# Side chains at the interface of a minibinder and single-stranded DNA-binding protein

The target is bacterial single-stranded DNA-binding protein.

Target sequence: MYLNKAMIFGNLTRDPELKALPSGMQVCSMSLATNRVYNDRDGKRQESTDYHNVVVFGKQADTCAKYLFKGSSAYVEGRMQTRSWEKDGQKQYRTEIIAERVQFGPKNSGGGAPTGQDKGSSEDNRSALPDYPEEEINPEDIPF

Starting binder sequence: SVMEYKMMIDRLLTMIDMLAEQLRRSRSPRRRREIREEMAELYPALRFARRATAREIRRRAANQ

Backbone model:
């Protein structure tokens, strides 16, 4: 028995890229940033960011491309997969998360405005930002 | 390109393997049916990518 599981929550670094395979299967590529905030030895706040490549198939891919944008927050879980190839005689590597499940983060809290981490007054109003995703609560998203 | 097709094949195989694992663990008839339907959508894509890879390899060999 082997274990390969990745679970991340972060923000998209750019809009999702949706492509259809000739078979009709939808595939969505995303890049998520995850942050770690800590205090260094001198008590000074530091921040570290990791970037993750995510691939989503099928109906979820279409949904991701429809609802997520640069700066959106999302939870992703799946399996890590590393592929390699040669370019100009050098071996290259790329690690991706093949998504099993994607959940969208809260619409207004941090997803629409990457103004740094700021708690407080800026998290309850979804109508203040440009390109508000004008759709509101879709009953299909939260029917129960 | 051949490399892009092979990359997609690897992704599809990984997704199929993940779904097969979910199927083995699932006891709900409804959930099992949903998993099988998702897997059924992946196999045509896999078949296409494999055929496209083979065709492109033959085309490149014929051009040399």
């Amino acid at each position: 028995m082997y274990l390969n599981k990745a679970m991340i929550f972060g923000n998209l670094t750019r809009d999702p890229e949706l492509k259809a395979l000739p078979s009709g299967m939808q595939v969505c590529s995303m890049s998520l940033a995850t942050n770690r905030v800590y205090n260094d030895r001198d008590g000074k706040r530091q921040e570290s960011t990791d970037y993750h490549n995510v691939v989503v198939f099928g109906k979820q891919a279409d949904t991701c491309a429809k609802y997520l944008f640069k700066g959106s927050s999302a939870y992703v879980e799946g399996r890590m997969q590393t592929r390699s190839w040669e370019k100009d005689g050098q071996k290259q590597y790329r690690t991706e998360i093949i998504a099993e499940r994607v959940q969208f983060g809260p619409k207004n809290s941090g997803g629409g405005a990457p103004t740094g981490q700021d708690k407080g007054s800026s998290e309850d109003n979804r109508s203040a930002l440009p390109d508000y995703p004008e759709e509101e609560i879709n009953p299909e998203d939260i029917p129960f | 390109s051949v490399m892009e097709y092979k990359m997609m094949i690897d992704r599809l195989l990984t997704m199929i393997d993940m779904l097969a694992e979910q199927l083995r663990r699932s006891r709900s008839p409804r959930r099992r049916r949903e998993i099988r339907e998702e897997m059924a959508e992946l196999y045509p894509a896999l078949r296409f990518a494999r055929r496209a890879t083979a065709r492109e390899i033959r085309r490149r060999a014929a051009n040399q």

Every structure and outcome here is a computed prediction, and none rests on a binding measurement.

## Helix 1 and the target's strands

Problem: Binder E21 forms a salt bridge with target R79, while R25 and E41 only graze target E100 and M25, respectively. What does E21→M/R25→I/E41→R do?

Solution: The mutant comes out far behind in the prediction, with no reliable placement on the target. Losing the charge that pairs with R79 may contribute, but the mutations cannot be judged separately.

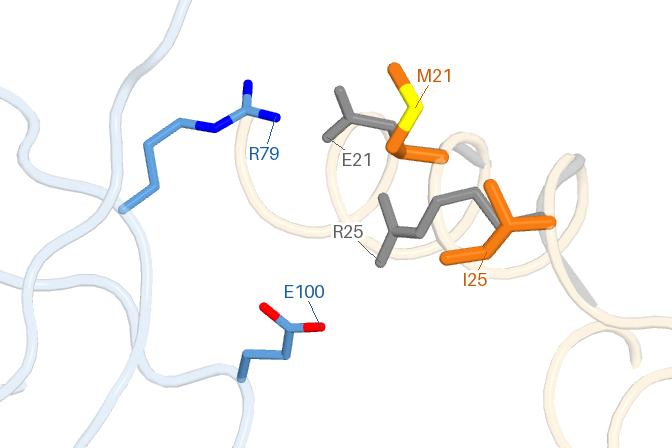
R25→I and E21→M overlaid on the parent's pose, with old side chains gray, new ones orange, and target R79 and E100 blue. Here and below, any dashes link polar atoms that lie close in one sampled model; only those that persist from model to model count as bonds in the text.

Problem: Binder D10 and T14 hydrogen-bond to target Q81, T14 also rests on target R79 and I98, and Q22 hydrogen-bonds to target E100. How does D10→N/T14→Y/Q22→Y fare?

Solution: It is predicted to be severely damaging, and its binding mode is uncertain. The bulky rings may not fit where smaller polar groups sit.

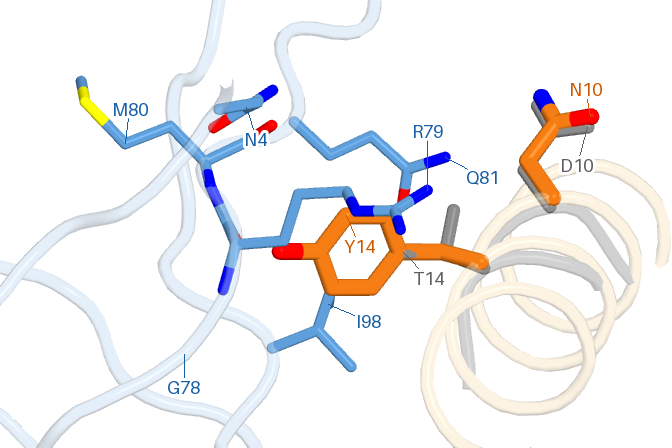
T14→Y and D10→N overlaid on the parent's pose, near target R79, Q81 and I98.

Problem: Binder R11 lies across target V55, F57 and I98 and pairs with E96. Binder L12 also touches F57, and D10 has a backbone hydrogen bond with target Q81. What follows from D10→G/R11→E/L12→E?

Solution: This mutant falls far behind, and no dependable complex is predicted. The new carboxylates would face hydrophobic surface and acidic E96, a likely mismatch, while glycine may loosen the helix.

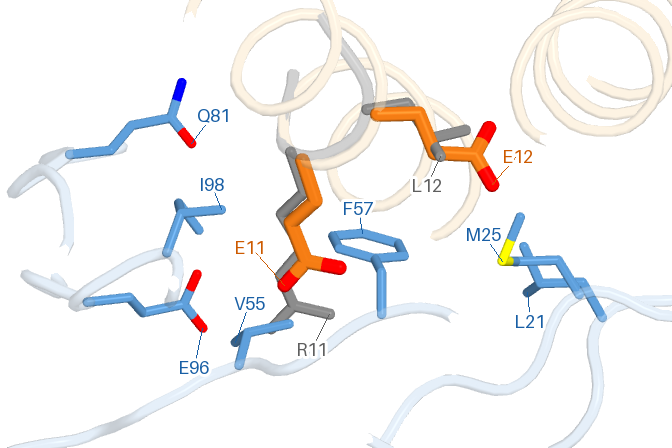
R11→E and L12→E overlaid on the parent's pose, near target V55, F57, E96 and I98.

Problem: What does D10→E do to the binder, given D10's backbone hydrogen bond with target Q81?

Solution: It is predicted to be tolerated, without gain, so the parent sequence stays. The bond persists, plausibly because a slightly longer side chain of the same charge disturbs little.

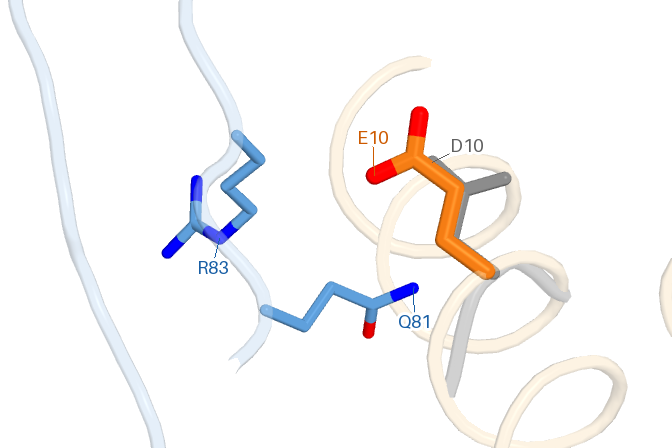
D10→E beside target Q81 and R83.

Problem: Binder R11 and M15 both cover target F57 and I98, while R11 pairs with target E96 and D17 with target R79. Where does R11→A/M15→R/D17→N land?

Solution: Far behind the parent sequence in the prediction, without a trustworthy pose. Removing both salt bridges while putting charge on a hydrophobic patch is a plausible cause.

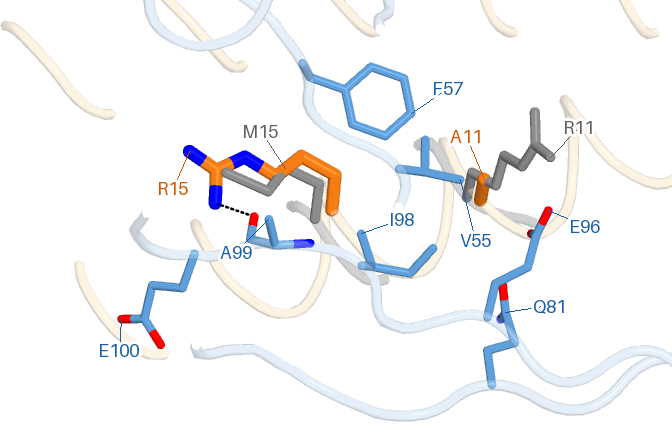
R11→A and M15→R with target V55, F57, E96 and I98.

Problem: Binder L12 and M15 sit against target F57, and M15 also reaches I98. What is the effect of L12→W/M15→W?

Solution: The pair is predicted to be very damaging, leaving the binder's placement unresolved. Both positions stay hydrophobic, so size or shape is the likelier problem.

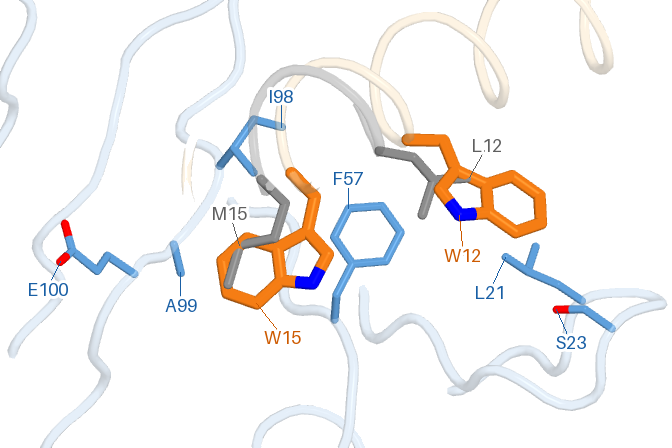
M15→W and L12→W with target L21, F57 and I98.

Problem: Binder M3 touches target W85, and M18 lies on target R79 and I98. How does M3→V/M18→Y compare?

Solution: It comes out far behind, with no convincing predicted pose. A rigid tyrosine may fit less well than flexible methionine, though valine's low helix propensity could also matter.

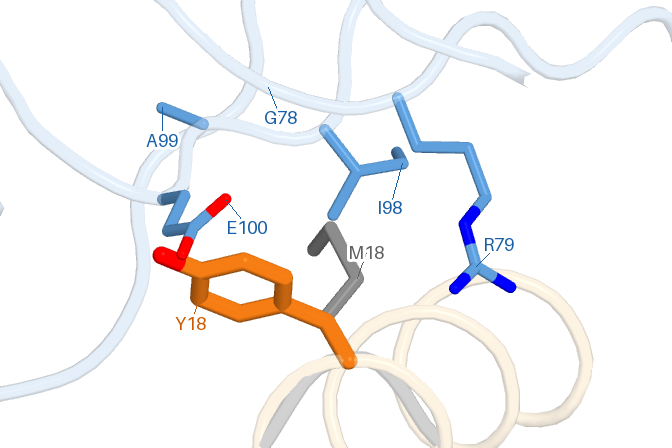
M18→Y overlaid on the parent's pose, near target R79, I98 and E100.

## Both helices and the surface around the target's P22–S23 loop

Problem: Binder L12 contacts target F57, and E41, on helix 2, brushes target M25. What happens with L12→Y/E41→V?

Solution: The mutant comes out behind in the prediction. V41 meets target S23 and M25, with a backbone hydrogen bond to S23, and Y12 lies on target L21. The binder shifts: its L19 gains F57, but M8 and R11 lose it, and M8 also leaves L21. The new contacts apparently do not repay the displaced ones.

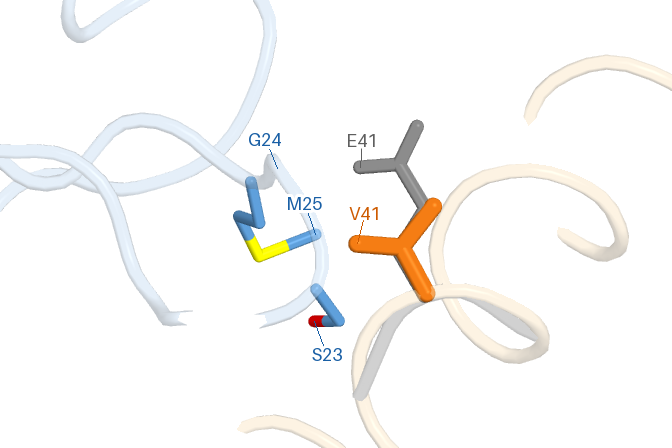
E41→V near target S23, G24 and M25, with the old binder overlaid on the new pose.

Problem: Binder M7 leans on target R83, while A49 has no lasting contact. What does M7→H/A49→E bring?

Solution: It is predicted to be advantageous and becomes the parent sequence. H7 keeps the R83 contact, E49 skims target L21 and P22, and binder F48 moves from P22 to S23. These small changes do not clearly explain the gain or single out either mutation.

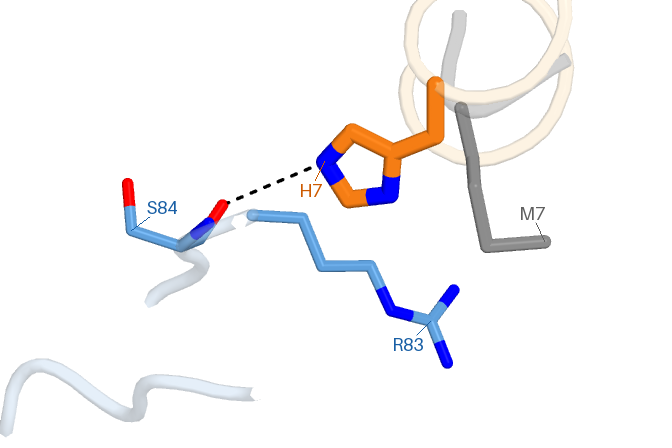
M7→H with target R83 and S84.

Problem: Binder F48 now rests on target S23, and E49 lightly touches target L21 and P22. How does F48→Y/E49→Y fare?

Solution: It comes out about level in the prediction and is not kept. Y48 meets P22 and Y49 meets L21, but binder M15 loses target I98 and A45 loses target M25. Gains and losses may cancel.

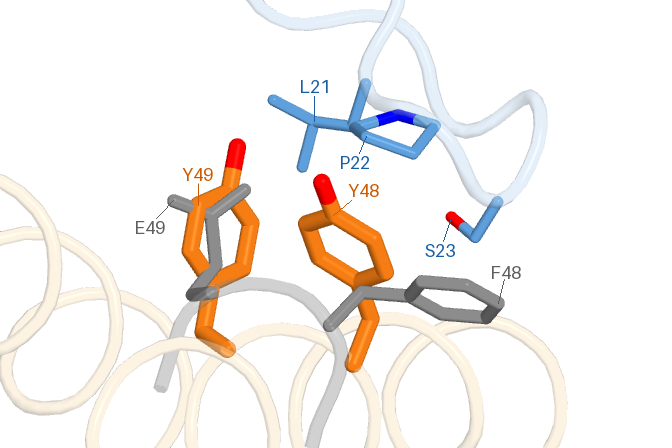
E49→Y and F48→Y with target L21, P22 and S23.

Problem: Binder L42 and A45 both contact target M25, and D10 retains its backbone hydrogen bond with target Q81. What does D10→S/L42→F/A45→Y do?

Solution: The prediction puts it far behind. Yet S10 bonds to Q81, F42 spans target M25 and F57, and Y45 covers target S23 through M25. The contacts do not explain the drop, though tyrosine may be too large for an alanine's space.

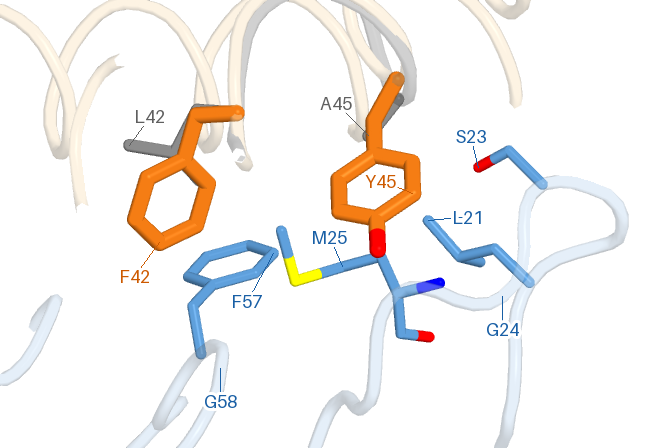
A45→Y and L42→F with target S23, G24, M25 and F57.

## Helix 1 around target R79

Problem: Binder H7 touches target R83. T14 and M18 share target R79 and I98, with T14 also bonding to Q81 and M18 reaching G78. What follows from H7→D/T14→M/M18→Y?

Solution: It is predicted to be severely damaging, and no pose can be trusted. Losing threonine's hydroxyl may matter, as may M18→Y, which again appears only alongside other mutations.

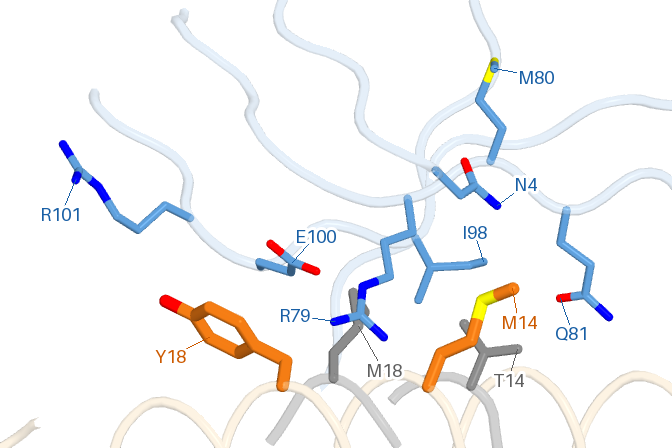
T14→M and M18→Y with target R79, Q81, I98 and E100.

Problem: Binder M8 nestles against target L21 and F57, and D17 forms a salt bridge with target R79. Where does M8→Y/D17→Y land?

Solution: This mutant comes out far behind, its predicted placement uncertain. Crowding near F57, the missing salt bridge, or both could be responsible.

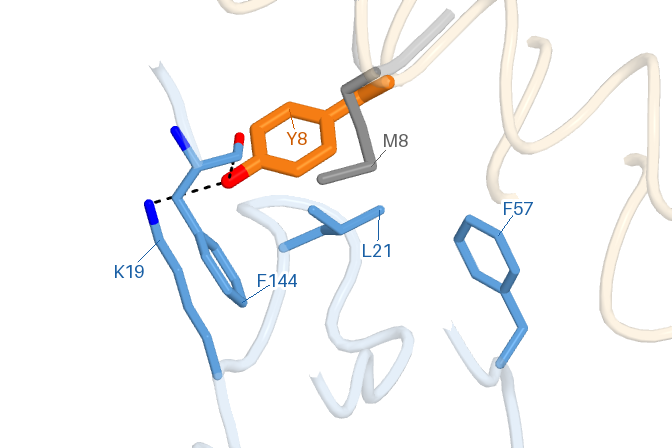
M8→Y with target K19, L21 and F57.

Problem: Binder T14 sits on target R79 and I98 and hydrogen-bonds to Q81. What does T14→Y do alone?

Solution: It is predicted to be highly damaging. Y14 trades the Q81 hydrogen bond for bonds to target N4 and the M80 backbone, while binder R11 loses its packing against I98 and Q22 against target E100. The ring seems to make its contacts at its neighbours' expense. A preference for a small residue would also fit the earlier mutants carrying tyrosine or methionine here.

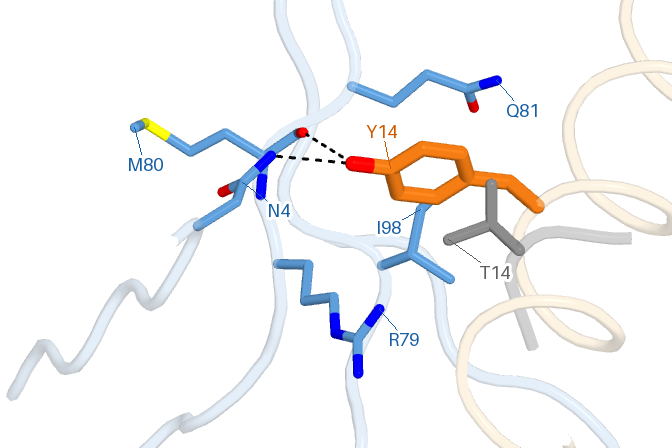
T14→Y with target N4, R79, M80, Q81 and I98.

## Helix 2 and the edges of the interface

Problem: Binder F48 lies against S23 in the target's loop. What is the effect of F48→A?

Solution: The mutant comes out ahead in the prediction and is the new parent sequence. A48 touches both target P22 and S23, binder E49 gains P22, and L12 gains target L21. Removing the ring probably lets the loop settle closer.

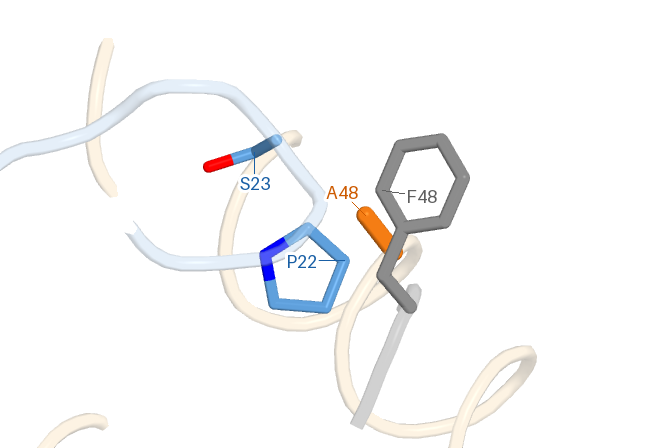
F48→A with target P22 and S23.

Problem: Binder L42 contacts target M25, P44 grazes target S23, and T53 has no stable partner. How does L42→F/P44→K/T53→L compare?

Solution: It is predicted to be advantageous, and all three mutations carry forward. F42 reaches target F57 as well as M25, while K44 still only grazes S23 and L53 stays free. Binder E21 regains its salt bridge with target R79, and Q22 loses packing against target E100. Aromatic packing may help, as may removing a proline from the helix, but neither is isolated. F42's presence here suggests that it was not the sole cause of the drop with D10→S/L42→F/A45→Y.

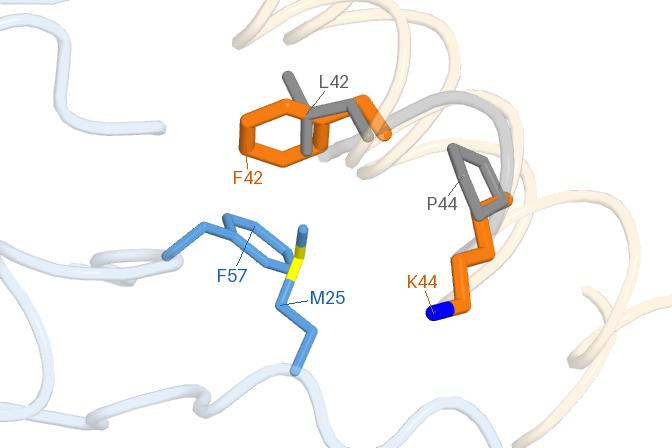
L42→F and P44→K with target M25 and F57.

Problem: In this parent sequence, binder M3 has no consistent target contact. What does M3→E change?

Solution: The mutation is predicted to be tolerated, with no advantage, and is not kept. E3 touches P143 and F144 at the target's C-terminus, which may be too mobile to add much.

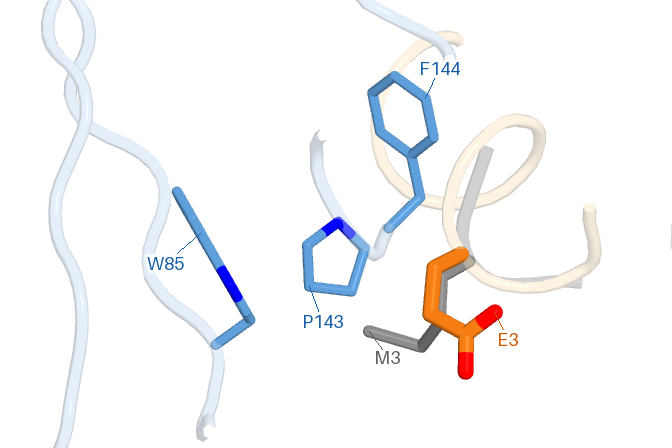
M3→E with target W85, P143 and F144.

Problem: Binder A45 touches target M25, A48 touches target P22 and S23, and M3 remains unengaged. What happens with M3→L/A45→I/A48→L?

Solution: It comes out behind in the prediction. L3 reaches target W85, I45 touches S23 and M25, and L48 keeps only S23. Despite some new contacts elsewhere, binder E49 and A52 lose P22, and L12 loses target L21. The larger side chains may hold the loop away.

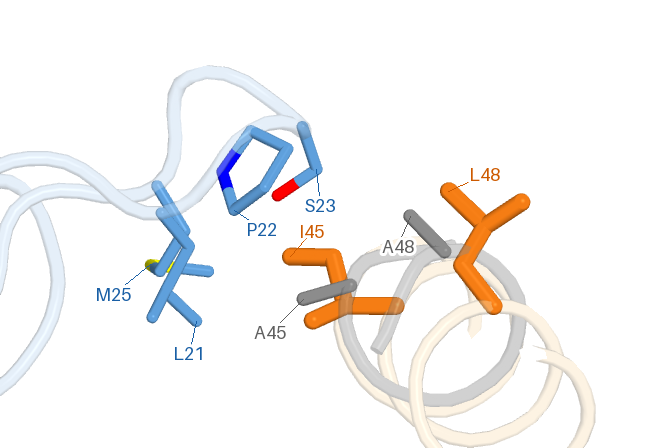
A45→I and A48→L with target L21, P22, S23 and M25.

## The whole interface

The best design carries M7→H/L42→F/P44→K/F48→A/A49→E/T53→L and comes out far ahead of the start, with a confidently predicted interface.

Final binder sequence: SVMEYKHMIDRLLTMIDMLAEQLRRSRSPRRRREIREEMAEFYKALRAERRALAREIRRRAANQ

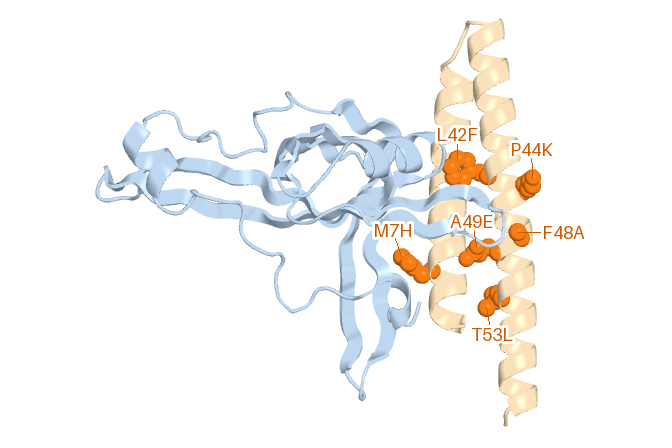
The final complex, with the target pale blue, the binder pale orange, and side chains that differ from the start as orange spheres.

The predictions favor flexible, nonaromatic side chains at binder M8, L12, M15 and M18, which together cover target L21, F57 and I98. Around them, charges are complementary: binder R11 pairs with target E96, and D17 and E21 with target R79. Small, polar T14 hydrogen-bonds to target Q81, as H7 does to target R83 and Q22 to target E100. On helix 2, the favored arrangement has F42 against target M25 and F57, and alanines at 45 and 48 beside M25 and the P22–S23 loop. Binder positions 3 and 10 tolerate glutamate.

The predictions disfavor mutants that put large rings in helix 1's contact face, remove its salt bridges, add charge at 12 or 15, or enlarge the two alanines. The size preferences at 14 and 48 are backed by single mutations, whereas most of the rest is inferred from combinations.